Substitutions in a nanobody designed against an RloB domain-containing protein

An aspartate on a helix distinguished this site on an RloB domain-containing protein from Bacteroidales, for it engaged both a side chain and the backbone of the starting nanobody. Every structure and binding outcome described here came from computation rather than experiment.

Target sequence: MRKRKISKKKEPRTVFLVICEGETEREYVEILKLWYRLPVVIKTRVSGNKINQRLVDQYIYELGLDKDDDYRVFFVYDADIKDIVHRLKCMQGTLILSNPCIELWFMLHSKKFGKVCDSASIVKELKSSDTVWTNYQKGQFSYDQSKFLMTHTNKASENASKLRWPDNPSTNMSVFIDSLESVKKY

Starting nanobody: EVQLVESGGGLVQPGGSLTLSCAASGFTVGIVAMAWYRQAPGKKRELVAGIRVNGFKTYADSVKGRFTISRDNAKNSVYLQMNSLRAEDTAVYYCAAASPEYKPYNLEYYWGQGTLVTVSS

Backbone model:
């Protein structure tokens, strides 16, 4: 709770600390950051399988954030490793899970999909889902791929809404996007 | 505390219309995605309609063109206008919100208690 600022608009910018499993997740968040251009500071970290509450607290400390600051923590992870999902559920923050992997979310920008599938099969399905994805490689996005993601987010959200989160397949990435959109410019 | 209270359910003839309301408290409806789900006896709960923070609306294929979701931020409420009702629309209808709070267990939707809609002659 901001003590000196409760009676006024937020003077310090809201901070989103987005802790990503890997580089693909981080790069996607960077695309969103550029697209939205909101009065929110987005700080990304890549933590992989070593995520725990101590590491989160260290990131918060490194950013100079304390109890008076307005910040939110998000975990952007694949749900294909149950041990990591169980650990994340016990942590303070909003859990953004793509089951089996974030490439499901990318594919939903092109088409509906609802079959139980492993990560390798999802990547294969993504590459055949639209010509924009034919040359997809983890951890990087072409200009055309970035533009495609930025212009089809509503379609992806609609397709994701028809899946049962957190089952395979599913994703709640639209929760992160809604969180960005809820940050008002005024 | 977060609460969602549905109202407006009842008995209606085929071809009729009904408006469901969902009054929210403990959060502002404009900051999270809101949805209507339904569950018929012996079936899984299914999405009927959703509305995102940016106002984008989604519908189940079975209700497109007949149902309309809307949000009134001033009344902190979400509505489902149901037209051209059919027997297969008979179900308990639930209002749902993506978890509006920053909490360790922010993995679930908040649900209302549901309101029964029966479409019968």
């Amino acid at each position: 709770m901001r003590k000196r600022k409760i009676s006024k608009k937020k003077e310090p910018r809201t901070v989103f600390l987005v802790i990503c499993e890997g580089e693909t997740e981080r790069e996607y968040v960077e695309i969103l950051k550029l697209w939205y251009r909101l009065p929110v500071v987005i700080k990304t970290r890549v933590s992989g399988n070593k995520i725990n509450q101590r590491l989160v607290d260290q990131y918060i400390y490194e950013l100079g954030l304390d109890k008076d600051d307005d910040y939110r923590v998000f975990f952007v992870y694949d749900a294909d490793i149950k041990d990591i999902v169980h650990r994340l559920k016990c942590m303070q923050g909003t859990l953004i899970l793509s089951n089996p992997c974030i490439e499901l979310w990318f594919m939903l920008h092109s088409k509906k999909f609802g079959k139980v599938c492993d990560s390798a099969s999802i990547v294969k399905e993504l590459k055949s889902s639209d010509t924009v994805w034919t040359n997809y490689q983890k951890g990087q996005f072409s200009y055309d791929q970035s533009k495609f993601l930025m212009t089809h987010t509503n379609k992806a959200s609609e397709n994701a809404s028809k899946l049962r989160w957190p089952d395979n397949p599913s994703t709640n990435m639209s929760v992160f996007i809604d969180s960005l959109e809820s940050v008002k410019k005024y | 505390e977060v609460q969602l209270v549905e109202s407006g359910g009842g008995l209606v003839q085929p071809g009729g219309s009904l408006t469901l309301s969902c009054a929210a408290s403990g959060f502002t409806v404009g900051i999270v995605a809101m949805a209507w789900y339904r569950q018929a006896p012996g079936k899984k709960r299914e999405l009927v309609a959703g509305i995102r923070v940016n106002g984008f609306k989604t519908y189940a294929d079975s209700v497109k063109g007949r149902f309309t979701i809307s949000r009134d931020n001033a009344k902190n409420s979400v509505y489902l206008q149901m037209n051209s009702l059919r027997a297969e629309d008979t179900a308990v209808y639930y209002c749902a919100a993506a978890s509006p709070e920053y909490k360790p267990y922010n993995l679930e939707y908040y649900w209302g208690q549901g309101t029964l809609v029966t479409v019968s002659s």

Residues are numbered sequentially along each chain, not by an antibody scheme. The aspartate, target Asp178, formed a salt bridge with binder Arg52 and a hydrogen bond with the backbone of Val53, both in CDR2, while CDR3 lay against target Arg72, Lys89 and Gln92. Each step modified the best design so far, called the parent.

The first step, P104F, replaced a CDR3 proline that rested on target Gln92. It yielded a predicted binder equivalent to the parent. The phenylalanine only grazed the target from Met91 to Thr94, so the ring probably buried little extra surface.

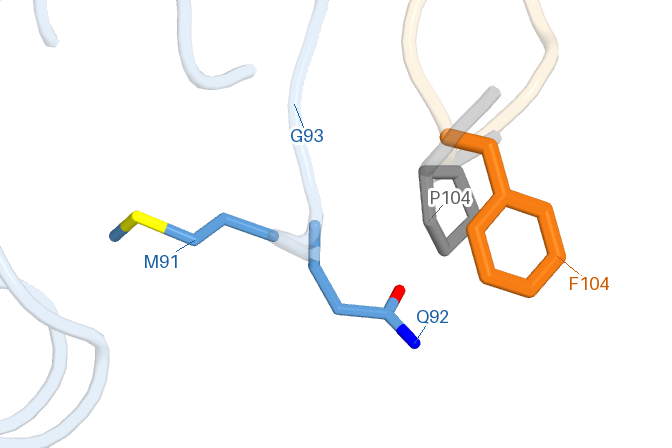
P104F near target Met91, Gln92 and Gly93, with the old side chain gray, the new one orange and target residues blue. Here and below, any dashes link polar atoms that lie close in one sampled model; the description keeps to bonds found in a majority of the models.

P104V exchanged the same proline, with its Gln92 contact, for a small branched residue. Here the substitution kept predicted binding steady. Valine settled against target Lys89 and Leu95, apparently trading one modest contact for another, while framework Arg71 came near the like charge of target Lys185.

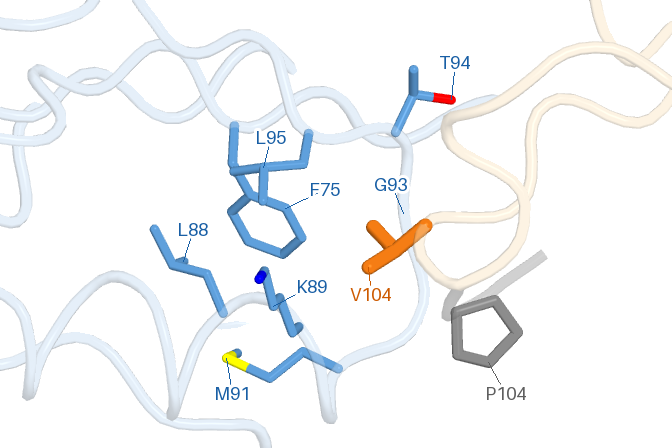
P104V with target Lys89, Met91 and Leu95.

In CDR2, F56P removed a ring that lay against target Asn154. Against the parent, the variant lost heavily on predicted affinity. It could not be placed reliably on the target. Proline lacks both the flat aromatic face and a backbone NH, and may have distorted this part of CDR2.

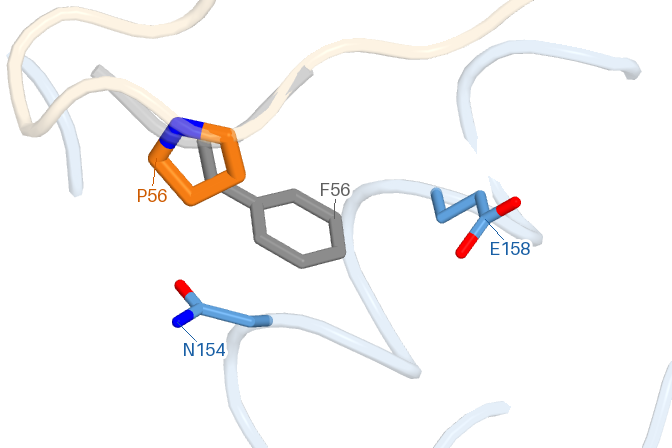
F56P beside target Asn154 and Glu158.

The next step combined F56W with K103N and Y105V in CDR3. Phe56 had met target Asn154, Lys103 had brushed Gly93, and Tyr105 had leaned on Lys89. Together they yielded a binder modelled as equal to the parent. Tryptophan kept the Asn154 contact, whereas neither new CDR3 residue held the target steadily. Binder Arg52 lost its hydrogen bond to Ser157, and framework Lys44 no longer sat near target Arg164, so lost contacts and relieved repulsion may have cancelled.

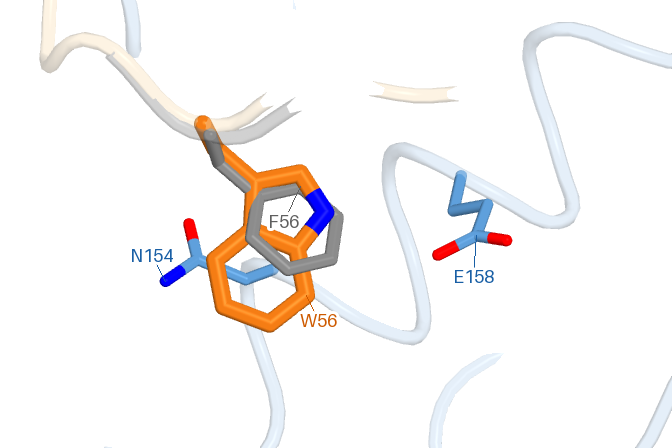
F56W beside target Asn154 and Glu158.

V53I added one carbon to the CDR2 valine that nestled among target Asp178, Glu181 and Ser182. This lowered predicted binding sharply, and no dependable complex emerged. The valine probably filled a tight space, where even slight enlargement could disturb its backbone hydrogen bond to Asp178.

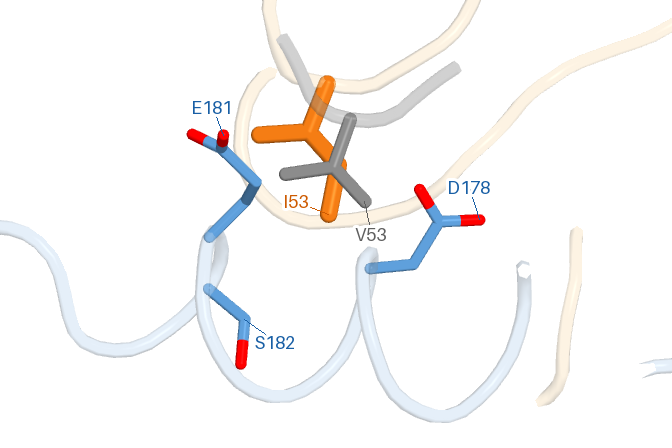
V53I among target Asp178, Glu181 and Ser182.

V53R changed that valine again, accompanied by Y102L and P104W. Binder Tyr102 had covered target Arg72, Gln92 and Gly93 and hydrogen-bonded to the backbone of Gln92, the residue that Pro104 also touched. The variant lost to the parent by a wide margin on computed affinity and had no trustworthy binding mode. Crowding at position 53 was a plausible cause, although the loss of Tyr102 could not be separated from it.

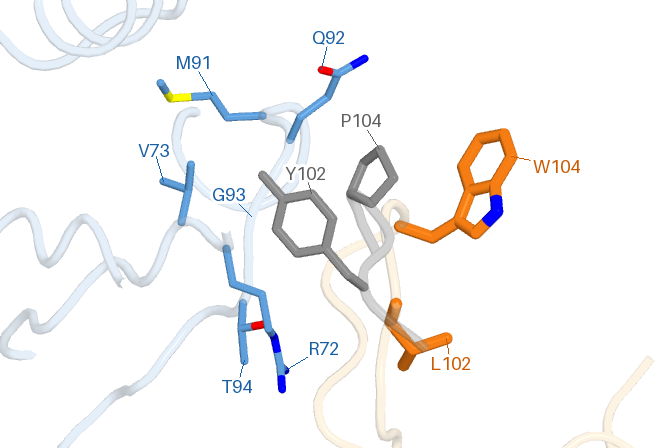
Y102L and P104W laid onto the parent's pose, near target Arg72, Gln92 and Gly93.

I31S, R52I and F56T were then made together. Ile31 in CDR1 had skimmed target Asp178 and Ser182, Arg52 had paired with Asp178 and hydrogen-bonded to Asn154 and Ser157, and Phe56 had covered Asn154. The set yielded a far looser predicted binder, whose position on the target was unresolved. Isoleucine can supply none of arginine's polar bonds, which made R52I a likely contributor, though it was never tested alone.

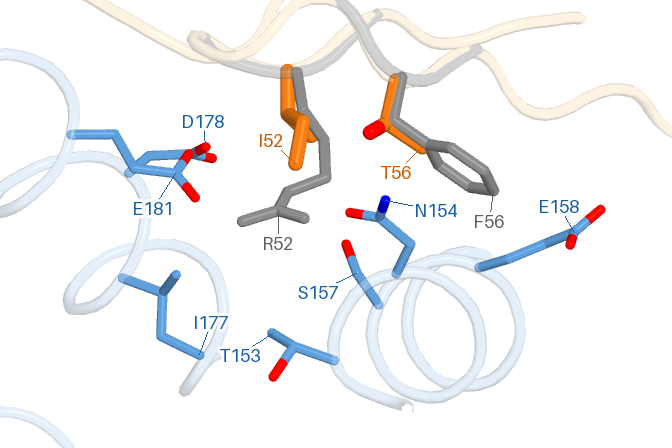
R52I and F56T laid onto the parent's pose, near target Asn154, Ser157 and Asp178.

Another combination joined G30R, P104V and L107D. Gly30 in CDR1 had no stable partner, Pro104 touched target Gln92, and Leu107 in CDR3 lay against Lys89, Leu95 and Trp165. Here the substitutions left expected binding level. The nanobody shifted, bringing Arg30 onto target Tyr186 and Val104 onto Val175, while Asp107 made no lasting contact and Arg52 lost its bond to Ser157. The new packing may have offset these losses.

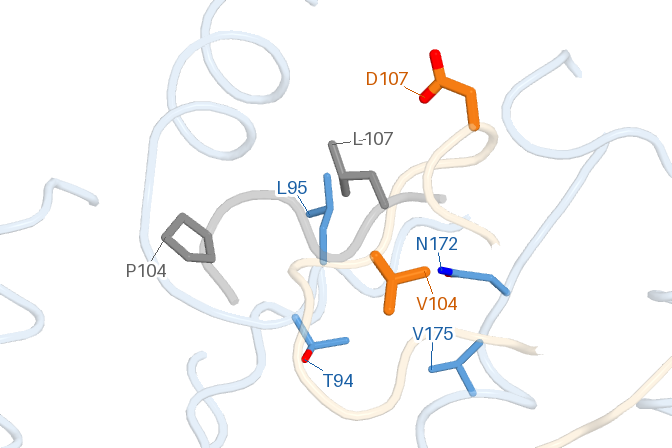
P104V and L107D near target Leu95, Asn172 and Val175, with the parent laid onto the new pose.

E108Q neutralized a CDR3 glutamate that had no consistent contact with the target. Against the parent, the variant won on predicted affinity and was carried forward. Gln108 lay against target Trp165 and Asn172, and binder Leu107 gave up Trp165. Elsewhere, the Val53 backbone gained a hydrogen bond to target Lys185, although Arg71 also approached that lysine. An amide costs less to withdraw from water than a carboxylate, which probably let it settle on the tryptophan ring.

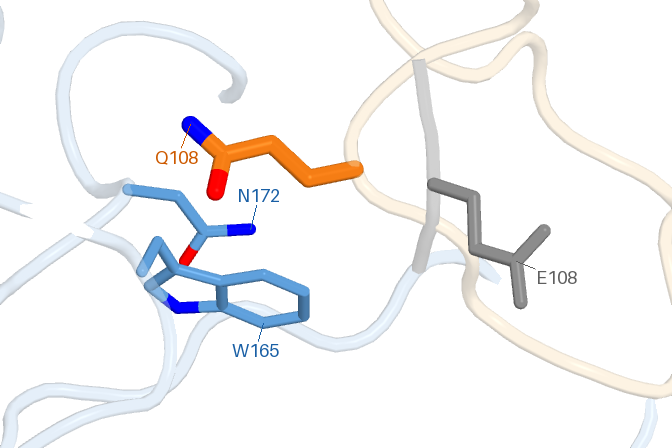
E108Q beside target Trp165 and Asn172.

On this new parent, E101W replaced a CDR3 glutamate that only just reached target Arg72. It yielded a binder of equivalent computed affinity. Tryptophan pressed against the arginine, a generally favorable pairing, but the nanobody moved and Val53 lost its bond to Lys185, perhaps erasing the benefit.

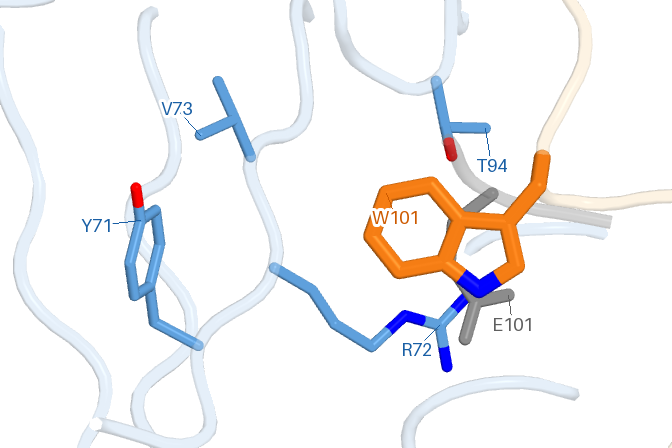
E101W with target Tyr71, Arg72 and Val73.

T58Y enlarged a CDR2 threonine that touched target Glu158. Here the substitution raised predicted binding, and it joined E108Q in the parent. Tyrosine kept the Glu158 contact and extended to Ser161, about one turn along the helix, so its ring probably covered surface beyond the reach of threonine.

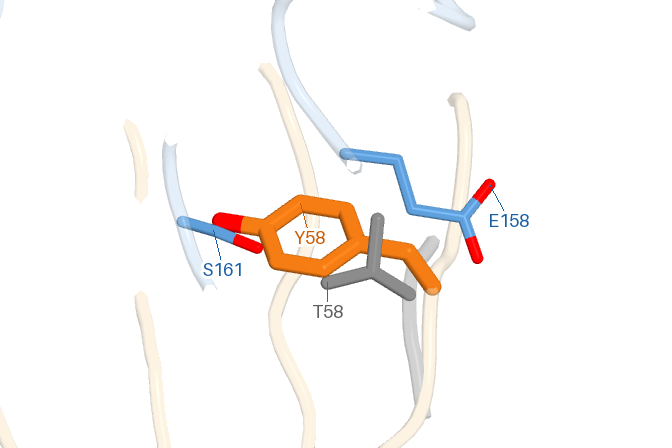
T58Y beside target Glu158 and Ser161.

F56Y added a hydroxyl to the ring resting on target Asn154. The variant tied with the parent on modelled affinity and was not retained. Tyrosine preserved the packing and hydrogen-bonded to target Glu158, but such a bond may merely have replaced bonds to water.

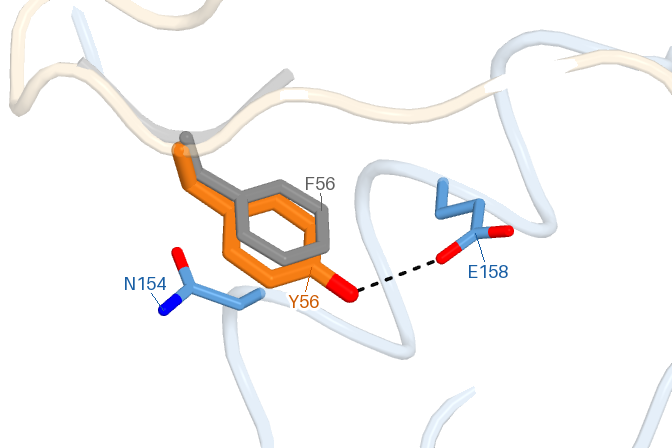
F56Y beside target Asn154 and Glu158.

Y58R put a positive charge in place of the ring spanning target Glu158 and Ser161. It yielded a much looser predicted binder, with no reliable placement from which to read contacts. Despite the nearby glutamate, a long charged chain may have suited this spot less than threonine or tyrosine did, perhaps because the same helix carried Lys162.

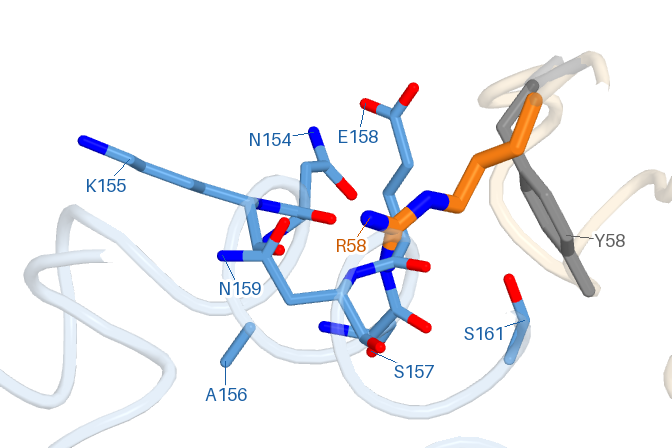
Y58R laid onto the parent's pose, near target Asn154, Glu158 and Ser161.

Y59E altered the adjacent CDR2 tyrosine, which made glancing contact with target Glu158 and Lys162. Here computed binding held steady. The glutamate stayed equally peripheral, suggesting that the position contributed little, and a new contact between binder Ile31 and target Ser182 brought no evident advantage.

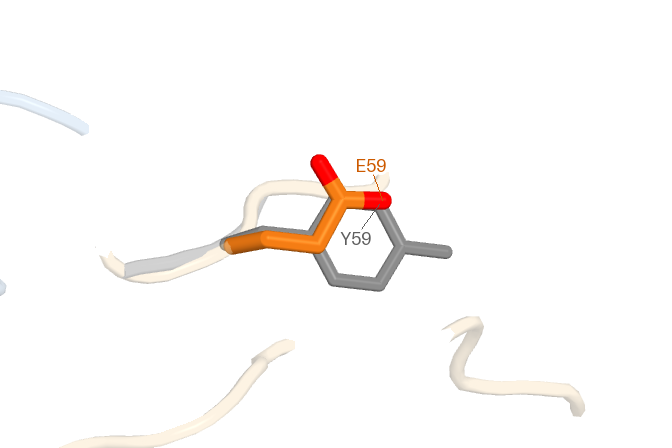
Y59E, with no target residue close enough to be drawn.

I31L, F56Y and N106F spanned all three CDRs. Ile31 had lightly touched target Asp178 and Ser182, Phe56 lay on Asn154, and Asn106 had no steady partner. Against the parent, the variant won on predicted affinity and was kept. Leu31 fitted against target Ser182, Tyr56 again added a bond to Glu158, and Phe106 rested on Lys89, whose long side chain can suit an aromatic ring. Since F56Y alone had tied, the gain probably involved the added packing at 31, 106 or both, but neither was isolated.

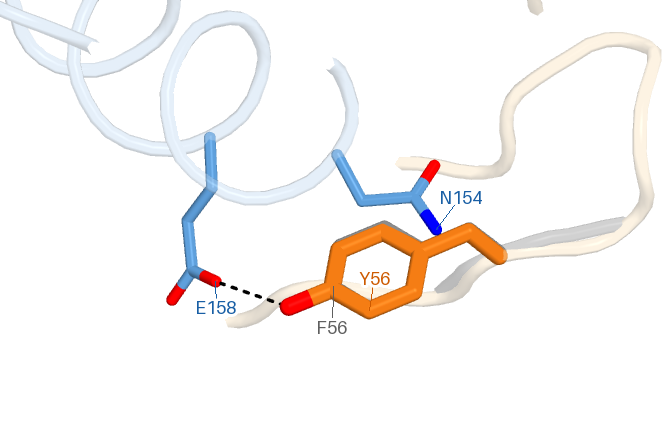
F56Y, from the combined variant, beside target Asn154 and Glu158.

This variant, carrying I31L, F56Y, T58Y, N106F and E108Q, was the best overall. Its interface was modelled with confidence, and it was predicted to bind far better than the starting nanobody.

Final nanobody: EVQLVESGGGLVQPGGSLTLSCAASGFTVGLVAMAWYRQAPGKKRELVAGIRVNGYKYYADSVKGRFTISRDNAKNSVYLQMNSLRAEDTAVYYCAAASPEYKPYFLQYYWGQGTLVTVSS

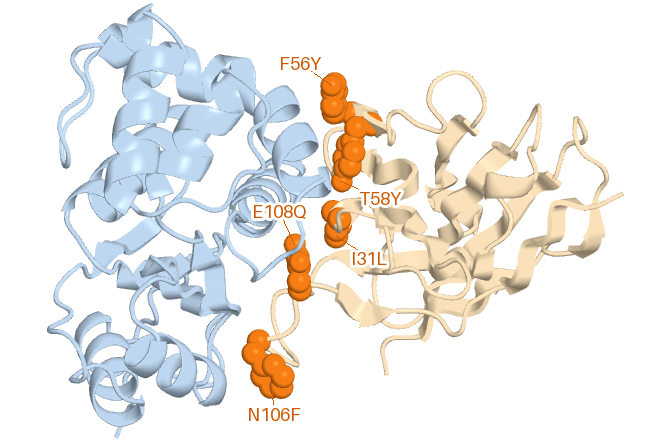
The whole final complex, with the target pale blue, the binder pale orange and side chains that differ from the start as orange spheres.

The predictions favored a binder anchored by CDR2 on the target's helices, with Arg52 pairing with target Asp178 and Glu181 and a compact Val53 offering its backbone to Asp178 and Lys185. They accepted phenylalanine, tyrosine or, in combination, tryptophan at binder position 56 over Asn154, and preferred tyrosine at 58 across Glu158 and Ser161. Around this core they favored neutral glutamine at 108 against Trp165 and, as part of one set, leucine at 31 and phenylalanine at 106. Binder positions 59, 101 and 104 tolerated change without benefit. The predictions argued against enlarging Val53, placing proline at 56 or arginine at 58 and, less certainly, removing Arg52.